# An antibody Fv against a VOC domain-containing protein

The starting design is an antibody Fv modelled against a helix and adjoining loop of a VOC domain-containing protein from Pseudomonadota. The structures and binding effects described here, however plausible, are computed rather than measured.

Target sequence: MIEFKWDHLQLCSADAEATAAWFARCLNAEIVRRPGRVDLRIGSINLFITSLASAQTVRPHEEQRQGIDHFGVVVDDLDAAFEHLLRCDAEIVEPVKRVRPGVRACFVRSPGDILVEILERRPAEMTFT

Starting design: VH: QVQLQESGPGLVKPSETLSLTCTVSGFPVTSYDNHWVRQAPGKGLEWLGVIRYKGNTYYNTPFTSRLTISVDTSKNQFSLKLSSVTAADTAVYYCARSYSKALLHWGQGTLVTVSS VL: EIVLTQSPDFQSVTPKEKVTITCRASQSVFLSLHWYQQKPDQSPKLLIKHAKFLNSGIPSRFSGSGSGTDFTLTINSLEAEDAATYYCQQSDSDIRTFGQGTKLEIK

This is the structural model for those sequences.
Amino acid sequence: MIEFKWDHLQLCSADAEATAAWFARCLNAEIVRRPGRVDLRIGSINLFITSLASAQTVRPHEEQRQGIDHFGVVVDDLDAAFEHLLRCDAEIVEPVKRVRPGVRACFVRSPGDILVEILERRPAEMTFT
Amino acid sequence: QVQLQESGPGLVKPSETLSLTCTVSGFPVTSYDNHWVRQAPGKGLEWLGVIRYKGNTYYNTPFTSRLTISVDTSKNQFSLKLSSVTAADTAVYYCARSYSKALLHWGQGTLVTVSS
Amino acid sequence: EIVLTQSPDFQSVTPKEKVTITCRASQSVFLSLHWYQQKPDQSPKLLIKHAKFLNSGIPSRFSGSGSGTDFTLTINSLEAEDAATYYCQQSDSDIRTFGQGTKLEIK
């Protein structure tokens, strides 16, 4: 049985720093800075904030809006999870791709047009330098 | 039921711009990724490009300087413009819609001839 | 970038026989490989999605297999209406590509 686990929420914000400051102040979020984004932790939940305006992300009929862009879940074996999703006839939005070192992901569309990232993390590659 | 229908001129002069429109019925044009594919007489299928549901586009490498794909939501249409055409651009042009990355729905195709 | 090479280019086939068509990708596309049928003067029709999943309404004599770089379309007990050109197509890249096609004719 494929086990799915929560990994993170990702927000798209007009002002990523101001949004992060609000979560830190009001909800005691721990802030971790990254180049190009602001990462937060609220308890066991990761919350990632990116700025609006990406050259690669433009809808022809409306501008990108603030809010939750997608949510992510983690699996131990992404290839098996992808095959399971195909058997369920899930709508594949993005196939399995490497996102960054140690991370692979795919995207599916859930009912109601909610975008879900399914990802696999390889902790053995996560050495801090 | 989803249906796609190509329309546009069947004859285009060399060096001019080929312009085609695909009319989508049954679903909003913005609900899915929409593709253009062509087929020269007696030849195989050639993928030209896609406009994705979020509005971003990807074009096959030989066409990046000549091809534009766009959407008109008010008419529920998406369009192809291919500039600086030559006889090599003579083909049947198909519009298609993907679902789960596969090209599920196809138009009937329209022949475009590039000739003087 | 991702080149799909089909084999054979052409095959003359006898009804009721099993037919196998292959598609080889120049790099791994995992399961993101689809098969289409095109009859003369018609639009292509989706047969198999994601290497092995039969599209709705397609007869069960069609099947697909493979993963990564090597893929196979099988027609078990060929029928006369299966005379057509068959194409594989990858969706692993944002820039899609088709194979060159395999034409099946009835003997």
């Amino acid at each position: 049985m494929i086990e799915f686990k929560w990994d993170h929420l990702q927000l798209c914000s007009a002002d990523a720093e101001a949004t992060a400051a609000w979560f830190a102040r009001c909800l005691n979020a721990e802030i971790v800075r990254r180049p190009g984004r602001v990462d937060l932790r609220i308890g066991s939940i990761n919350l990632f904030i990116t700025s609006l305006a990406s050259a690669q992300t433009v809808r022809p009929h409306e501008e990108q809006r603030q809010g939750i862009d997608h949510f992510g879940v983690v699996v131990d074996d992404l290839d098996a999870a992808f095959e399971h999703l195909l058997r369920c006839d899930a709508e594949i939005v993005e196939p399995v791709k490497r996102v960054r070192p140690g991370v692979r992901a795919c995207f599916v569309r859930s009912p109601g047009d909610i975008l879900v990232e399914i990802l696999e993390r390889r902790p053995a590659e996560m050495t801090f330098t | 039921q989803v249906q796609l229908q190509e329309s546009g001129p069947g004859l285009v002069k060399p060096s001019e711009t080929l312009s085609l429109t695909c009319t989508v019925s049954g679903f909003p044009v913005t609900s899915y990724d929409n593709h253009w594919v062509r087929q020269a007489p007696g030849k195989g299928l050639e993928w030209l490009g896609v406009i994705r549901y979020k509005g971003n586009t990807y074009y096959n490498t030989p066409f990046t300087s000549r091809l534009t794909i766009s959407v008109d939501t008010s008419k529920n249409q998406f369009s192809l413009k291919l500039s600086s055409v030559t006889a090599a651009d003579t083909a049947v042009y198909y519009c298609a819609r993907s679902y789960s990355k596969a090209l599920l729905h196809w138009g009937q195709g329209t022949l475009v001839t590039v000739s003087s | 970038e991702i080149v799909l090479t089909q084999s054979p280019d052409f095959q003359s086939v006898t009804p009721k026989e099993k037919v196998t068509i292959t598609c080889r990708a120049s790099q791994s596309v995992f399961l993101s490989l689809h098969w289409y049928q095109q009859k003369p003067d018609q639009s292509p029709k989706l047969l198999i999605k994601h290497a092995k999943f039969l599209n709705s309404g397609i007869p069960s004599r069609f099947s697909g297999s493979g993963s990564g770089t090597d893929f196979t379309l099988t027609i078990n007990s060929l029928e006369a209406e299966d005379a057509a050109t068959y194409y594989c197509q990858q969706s692993d890249s944002d820039i899609r590509t088709f194979g060159q096609g395999t034409k099946l004719e009835i003997k």

Numbering is sequential along each chain. Antibody residues carry a VH or VL label, and unlabelled residues are the target's.

VL F30, VL L31, VL H50 and VL F53 cover the helix around F82 and L86. The heavy chain follows the loop, hydrogen-bonding to the backbone of A90, I92 and V93. Salt bridges reach D69, E83, D89 and E94. Each variant is built on the best design so far, called the parent sequence.

## The helix and its adjoining loop

How does the VL L31S variant stack up against the starting design on binding?

Prediction: Far behind it. This CDR-L1 leucine rests against F82, and with serine the Fv has no reliable modelled position. A small hydroxyl group is probably a poor replacement for hydrocarbon beside an aromatic ring.

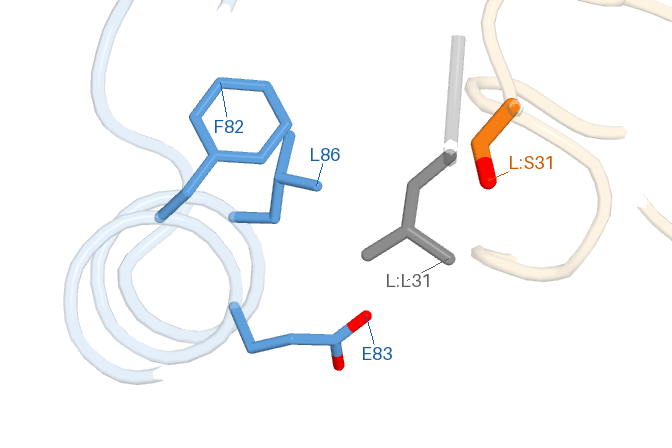
VL L31S, with the old side chain gray, the new one orange, and target F82, E83 and L86 blue. Each close-up shows one of several predicted models, with close polar atoms joined by dashes; the text counts only contacts that most of the models share.

Is a variant combining VH Y32H, VH S100K, VL F30V and VL L31K a stronger binder than the parent sequence?

Prediction: No, much weaker. No convincing complex forms. The substitutions disturb two hydrophobic contacts with F82, a serine bonded to the target's loop backbone, and a tyrosine grazing E91. Any of them could contribute to the loss.

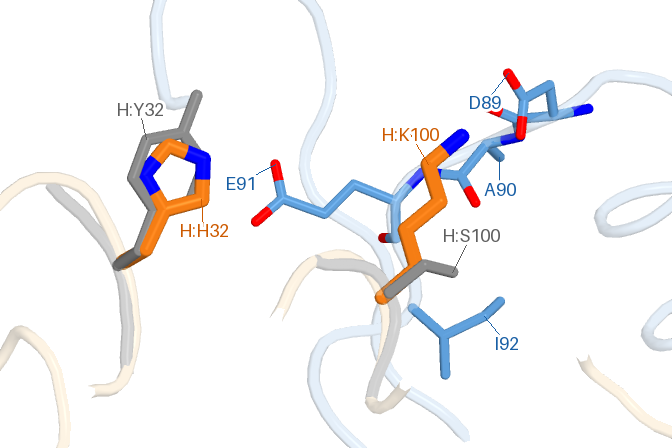
VH S100K and VH Y32H, overlaid on the parent pose near D89, A90, E91 and I92.

## Along the loop from E91 to V96

Is the VL D92Q variant a weaker or stronger partner for the target?

Prediction: Stronger, it appears. The CDR-L3 aspartate only brushes P95, V96 and K97, whereas glutamine lies against P95 and hydrogen-bonds to the V96 backbone. Its extra reach and ability to donate a hydrogen bond probably help. VL D92Q is carried forward.

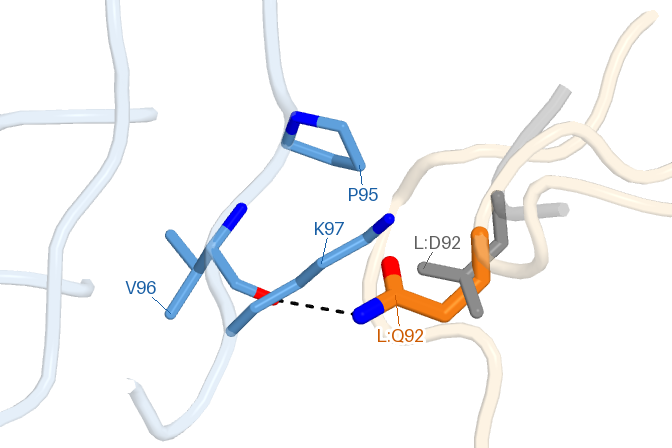
VL D92Q beside P95, V96 and K97.

Can we order VH Y32D without worrying about losing binding?

Prediction: No, binding likely drops sharply. In the parent sequence this CDR-H1 tyrosine leans on E91, and the variant cannot be placed with confidence. Aspartate removes the ring and presumably repels the glutamate.

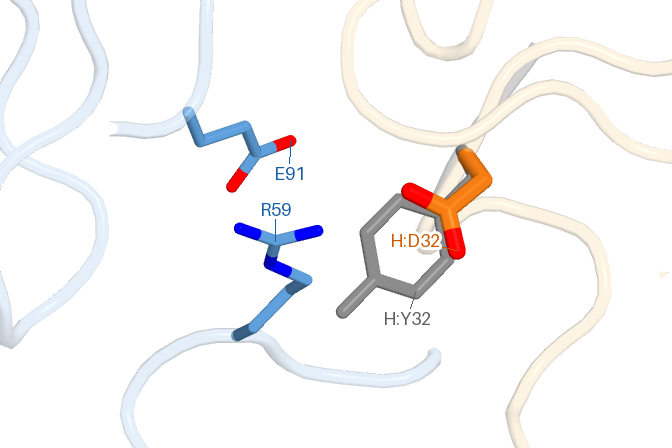
VH Y32D, overlaid on the parent pose near R59 and E91.

Where does VL D94W stand relative to the parent sequence?

Prediction: Far behind it. The CDR-L3 aspartate sits near the like-charged E94 but also forms a salt bridge with K97. Tryptophan yields no dependable pose, perhaps because it is too bulky or leaves K97 without a suitable polar partner.

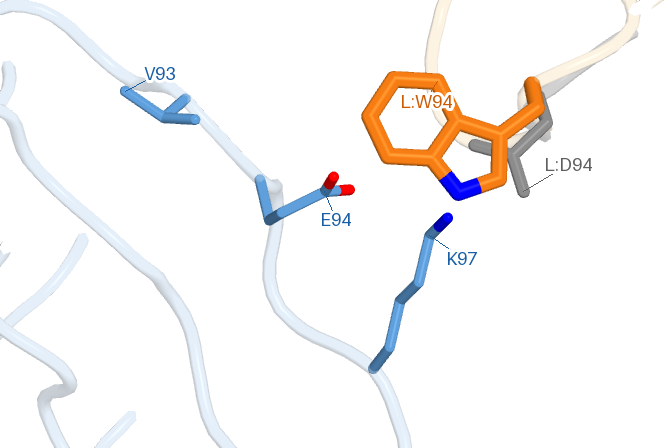
VL D94W, overlaid on the parent pose near V93, E94 and K97.

Does VL Q92V make a stronger binder than the parent sequence?

Prediction: No, a much weaker one. Valine hardly reaches P95, and its side chain cannot hydrogen-bond to the V96 backbone. VL F30 also loses contact with D79 and V96, suggesting that the glutamine helps seat the neighbouring CDR-L1.

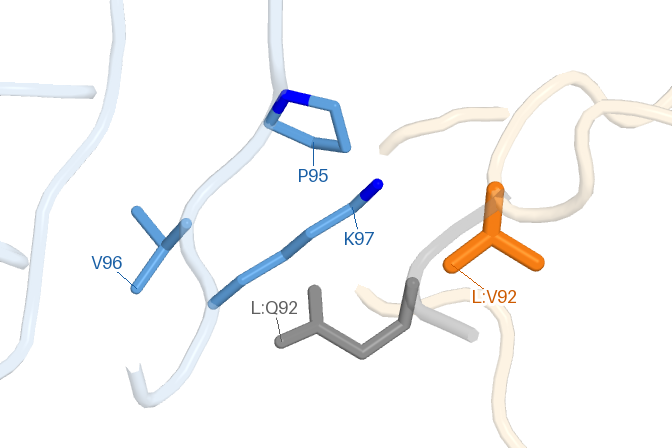
VL Q92V beside P95, V96 and K97.

## Where helix meets loop

Is the VL H50V variant a weaker or stronger partner?

Prediction: Much weaker, it appears. The CDR-L2 histidine touches both L86 in the helix and I92 in the loop. With valine there is no trustworthy placement, possibly because a short, branched side chain cannot span the two.

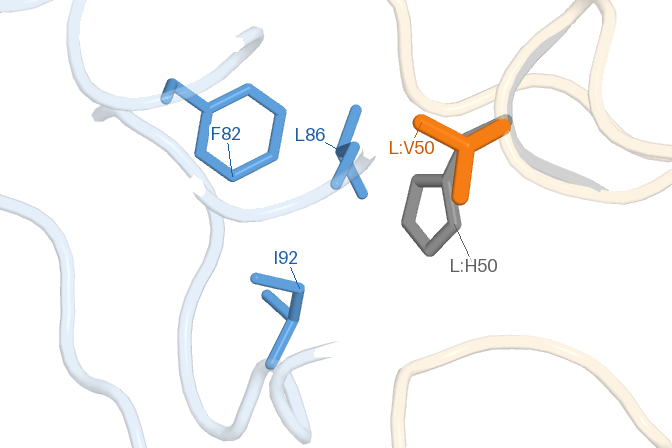
VL H50V, overlaid on the parent pose near F82, L86 and I92.

Can we make VH S100E and expect to keep binding?

Prediction: No, binding likely falls steeply. This CDR-H3 serine nestles against E91 and hydrogen-bonds to the backbone of A90 and I92. The variant finds no settled pose, plausibly because it puts a longer, negative side chain near D89 and E91.

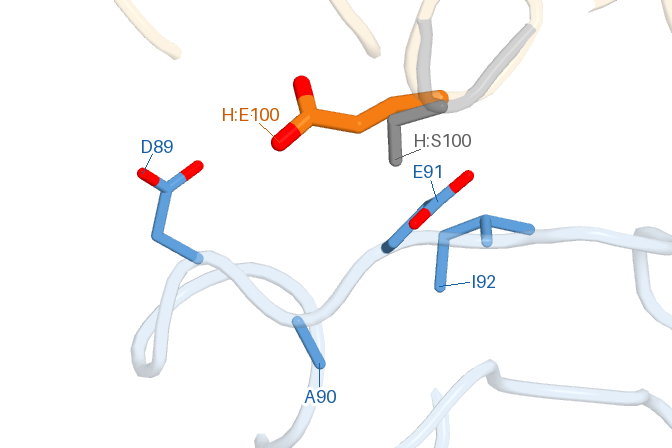
VH S100E, overlaid on the parent pose near D89, A90, E91 and I92.

How does VH S100A compare with the parent sequence?

Prediction: Roughly level. Alanine gives up both hydrogen bonds but fits against E91 and I92, so small size may matter more than the hydroxyl. The parent sequence keeps serine.

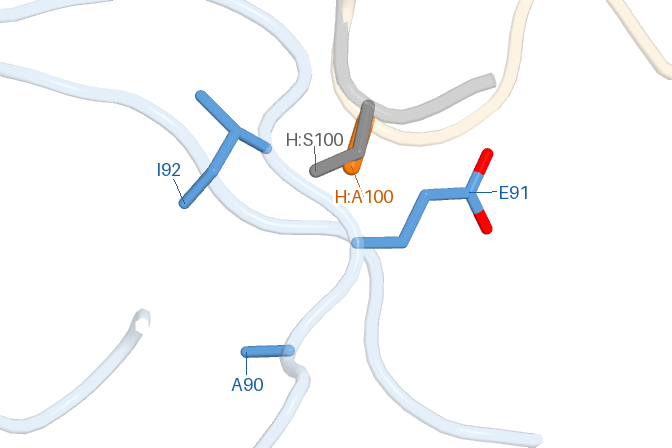
VH S100A beside A90, E91 and I92.

## Both ends of the target loop

Is the VL Q92F variant a stronger binder than the parent sequence?

Prediction: No, weaker. Phenylalanine contacts P95 and K97 and makes a backbone hydrogen bond with K97, but the bond to V96 is gone. The ring seems to compensate only partly for the amide.

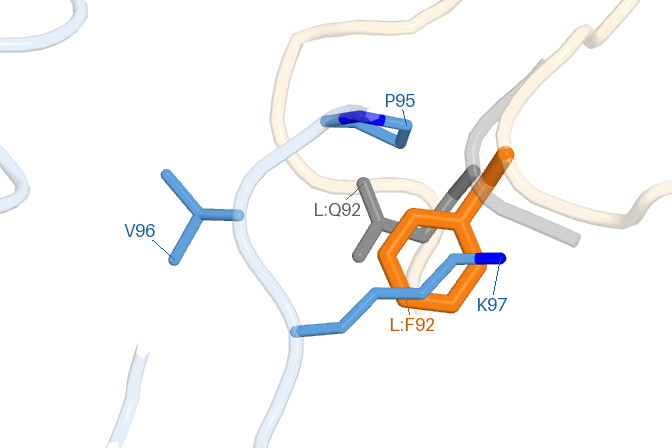
VL Q92F beside P95, V96 and K97.

Does VH S100W give the target a weaker or stronger partner?

Prediction: A far weaker one, it appears. Serine's close fit along A90, E91 and I92 gives way to an uncertain pose. There is probably no room for an indole so near the target backbone.

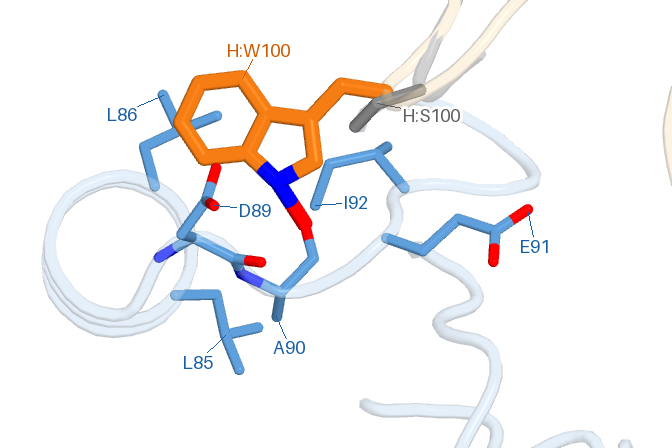
VH S100W among L85, L86 and residues D89 to I92.

Could we order VH S31E without risking binding?

Prediction: No, a large drop is likely. This CDR-H1 serine has no consistent contact with the target, yet the glutamate variant lacks a reliable pose. The contacts do not explain the result.

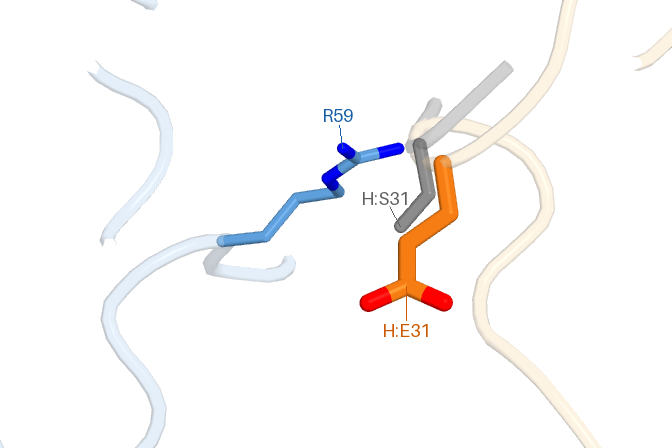
VH S31E, overlaid on the parent pose near R59.

How does VH Y32R stack up against the parent sequence?

Prediction: Far ahead of it. Arginine keeps tyrosine's contact with E91, adds a salt bridge to it, and lies against R109. Elsewhere, VH Y53 gains contact with L115, while VH S100 loses its bond to A90. Pairing with E91 seems to outweigh that loss and the like charge of R109, which also fits aspartate's poor showing here. VH Y32R is carried forward.

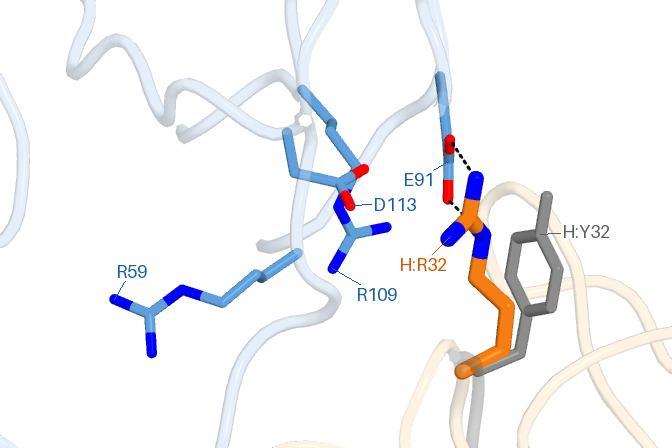
VH Y32R with R59, E91, R109 and D113.

## Around V93 and P95

Is a variant with VH Y53F, VH Y99H, VH K101L and VL D94N a stronger binder than the parent sequence?

Prediction: Yes, stronger. VH F53 in CDR-H2 still touches V93 and L115, and VH H99 in CDR-H3 still touches E91. VH L101 adds P95 to lysine's contacts with I92 and V93, a nonpolar patch that should suit leucine. VL N94 trades the K97 salt bridge for a hydrogen bond and removes a negative charge near E94. None can be credited alone, and all four are carried forward.

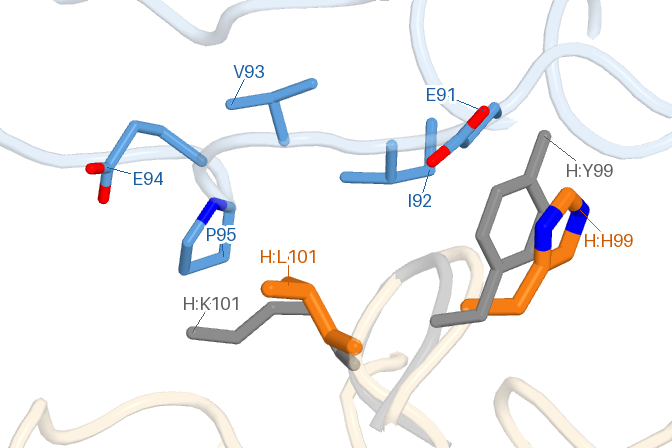
VH K101L and VH Y99H along residues E91 to P95.

Do VH R52Y, VH S100K, VH L101V and VL Q92M together make a weaker or stronger partner?

Prediction: Much weaker, it appears. VH Y52 in CDR-H2 loses arginine's salt bridge to E94 and its bond to the V93 backbone. VH V101 holds only I92, and VL M92 loses the V96 bond. VH K100 gains a salt bridge to D89 but drops the I92 bond, while VH R32 loses a bridge it makes to D113 in the parent sequence. The losses probably add up, though their shares cannot be separated.

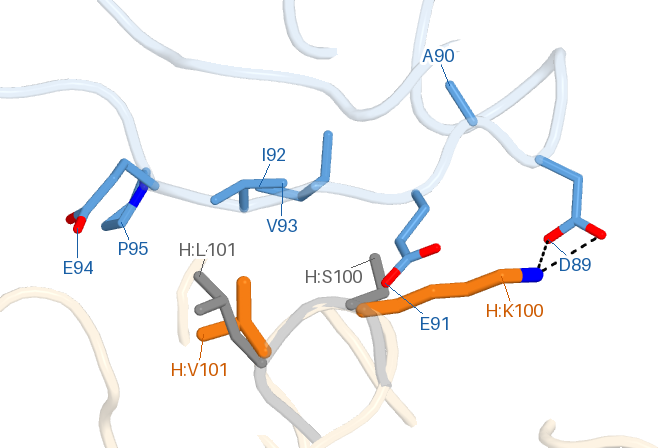
VH S100K and VH L101V along residues D89 to P95.

Can we order VL S32Y without worrying about binding?

Prediction: No, binding likely drops a long way. The CDR-L1 serine only skims F82 and P95, whereas tyrosine presses on both and hydrogen-bonds to the V96 backbone. However, VH L101 loses V93, VL F30 loses V96, and VL H50 loses I92. The ring may wedge its neighbours away from the target.

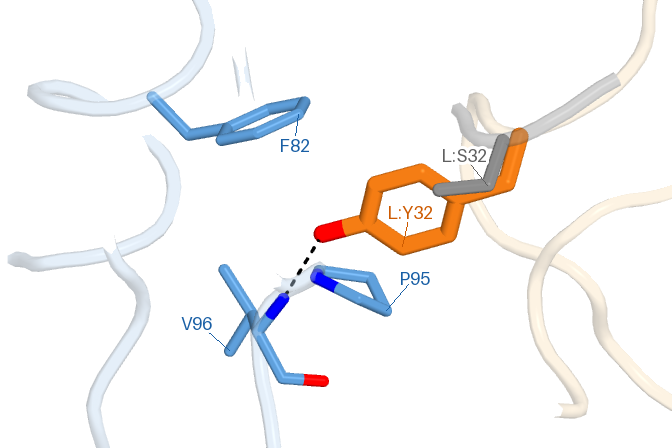
VL S32Y beside F82, P95 and V96.

## The whole interface

The best design carries VH Y32R, VH Y53F, VH Y99H, VH K101L, VL D92Q and VL D94N. It is predicted to bind far better than the start, with a confidently modelled interface.

Final design: VH: QVQLQESGPGLVKPSETLSLTCTVSGFPVTSRDNHWVRQAPGKGLEWLGVIRFKGNTYYNTPFTSRLTISVDTSKNQFSLKLSSVTAADTAVYYCARSHSLALLHWGQGTLVTVSS VL: EIVLTQSPDFQSVTPKEKVTITCRASQSVFLSLHWYQQKPDQSPKLLIKHAKFLNSGIPSRFSGSGSGTDFTLTINSLEAEDAATYYCQQSQSNIRTFGQGTKLEIK

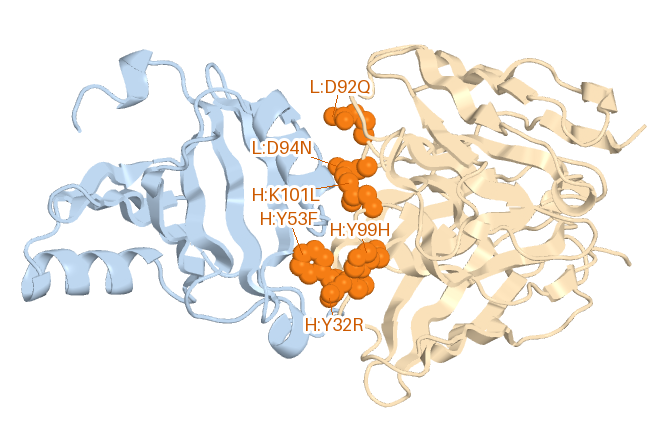
The final complex, with the target pale blue, the binder pale orange, and side chains that differ from the start as orange spheres.

On the target helix, the predictions favor nonpolar or ring-shaped cover for F82 and L86, particularly from VL L31 and VL H50, flanked by VL F30 and VL F53. Along the loop, they favor a positive charge at VH 32 facing E91, a small serine or alanine at VH 100, and glutamine at VL 92 to reach the V96 backbone. Arginine at VH 52, leucine at VH 101 and asparagine at VL 94 also fit, though their support comes from combined substitutions.

The predictions disfavor acidic side chains at VH 31, VH 32 and VH 100, smaller replacements at VL 31 and VL 50, and large aromatics at VH 100, VL 32 and VL 94. They favor added contacts only when the surrounding interface stays largely intact.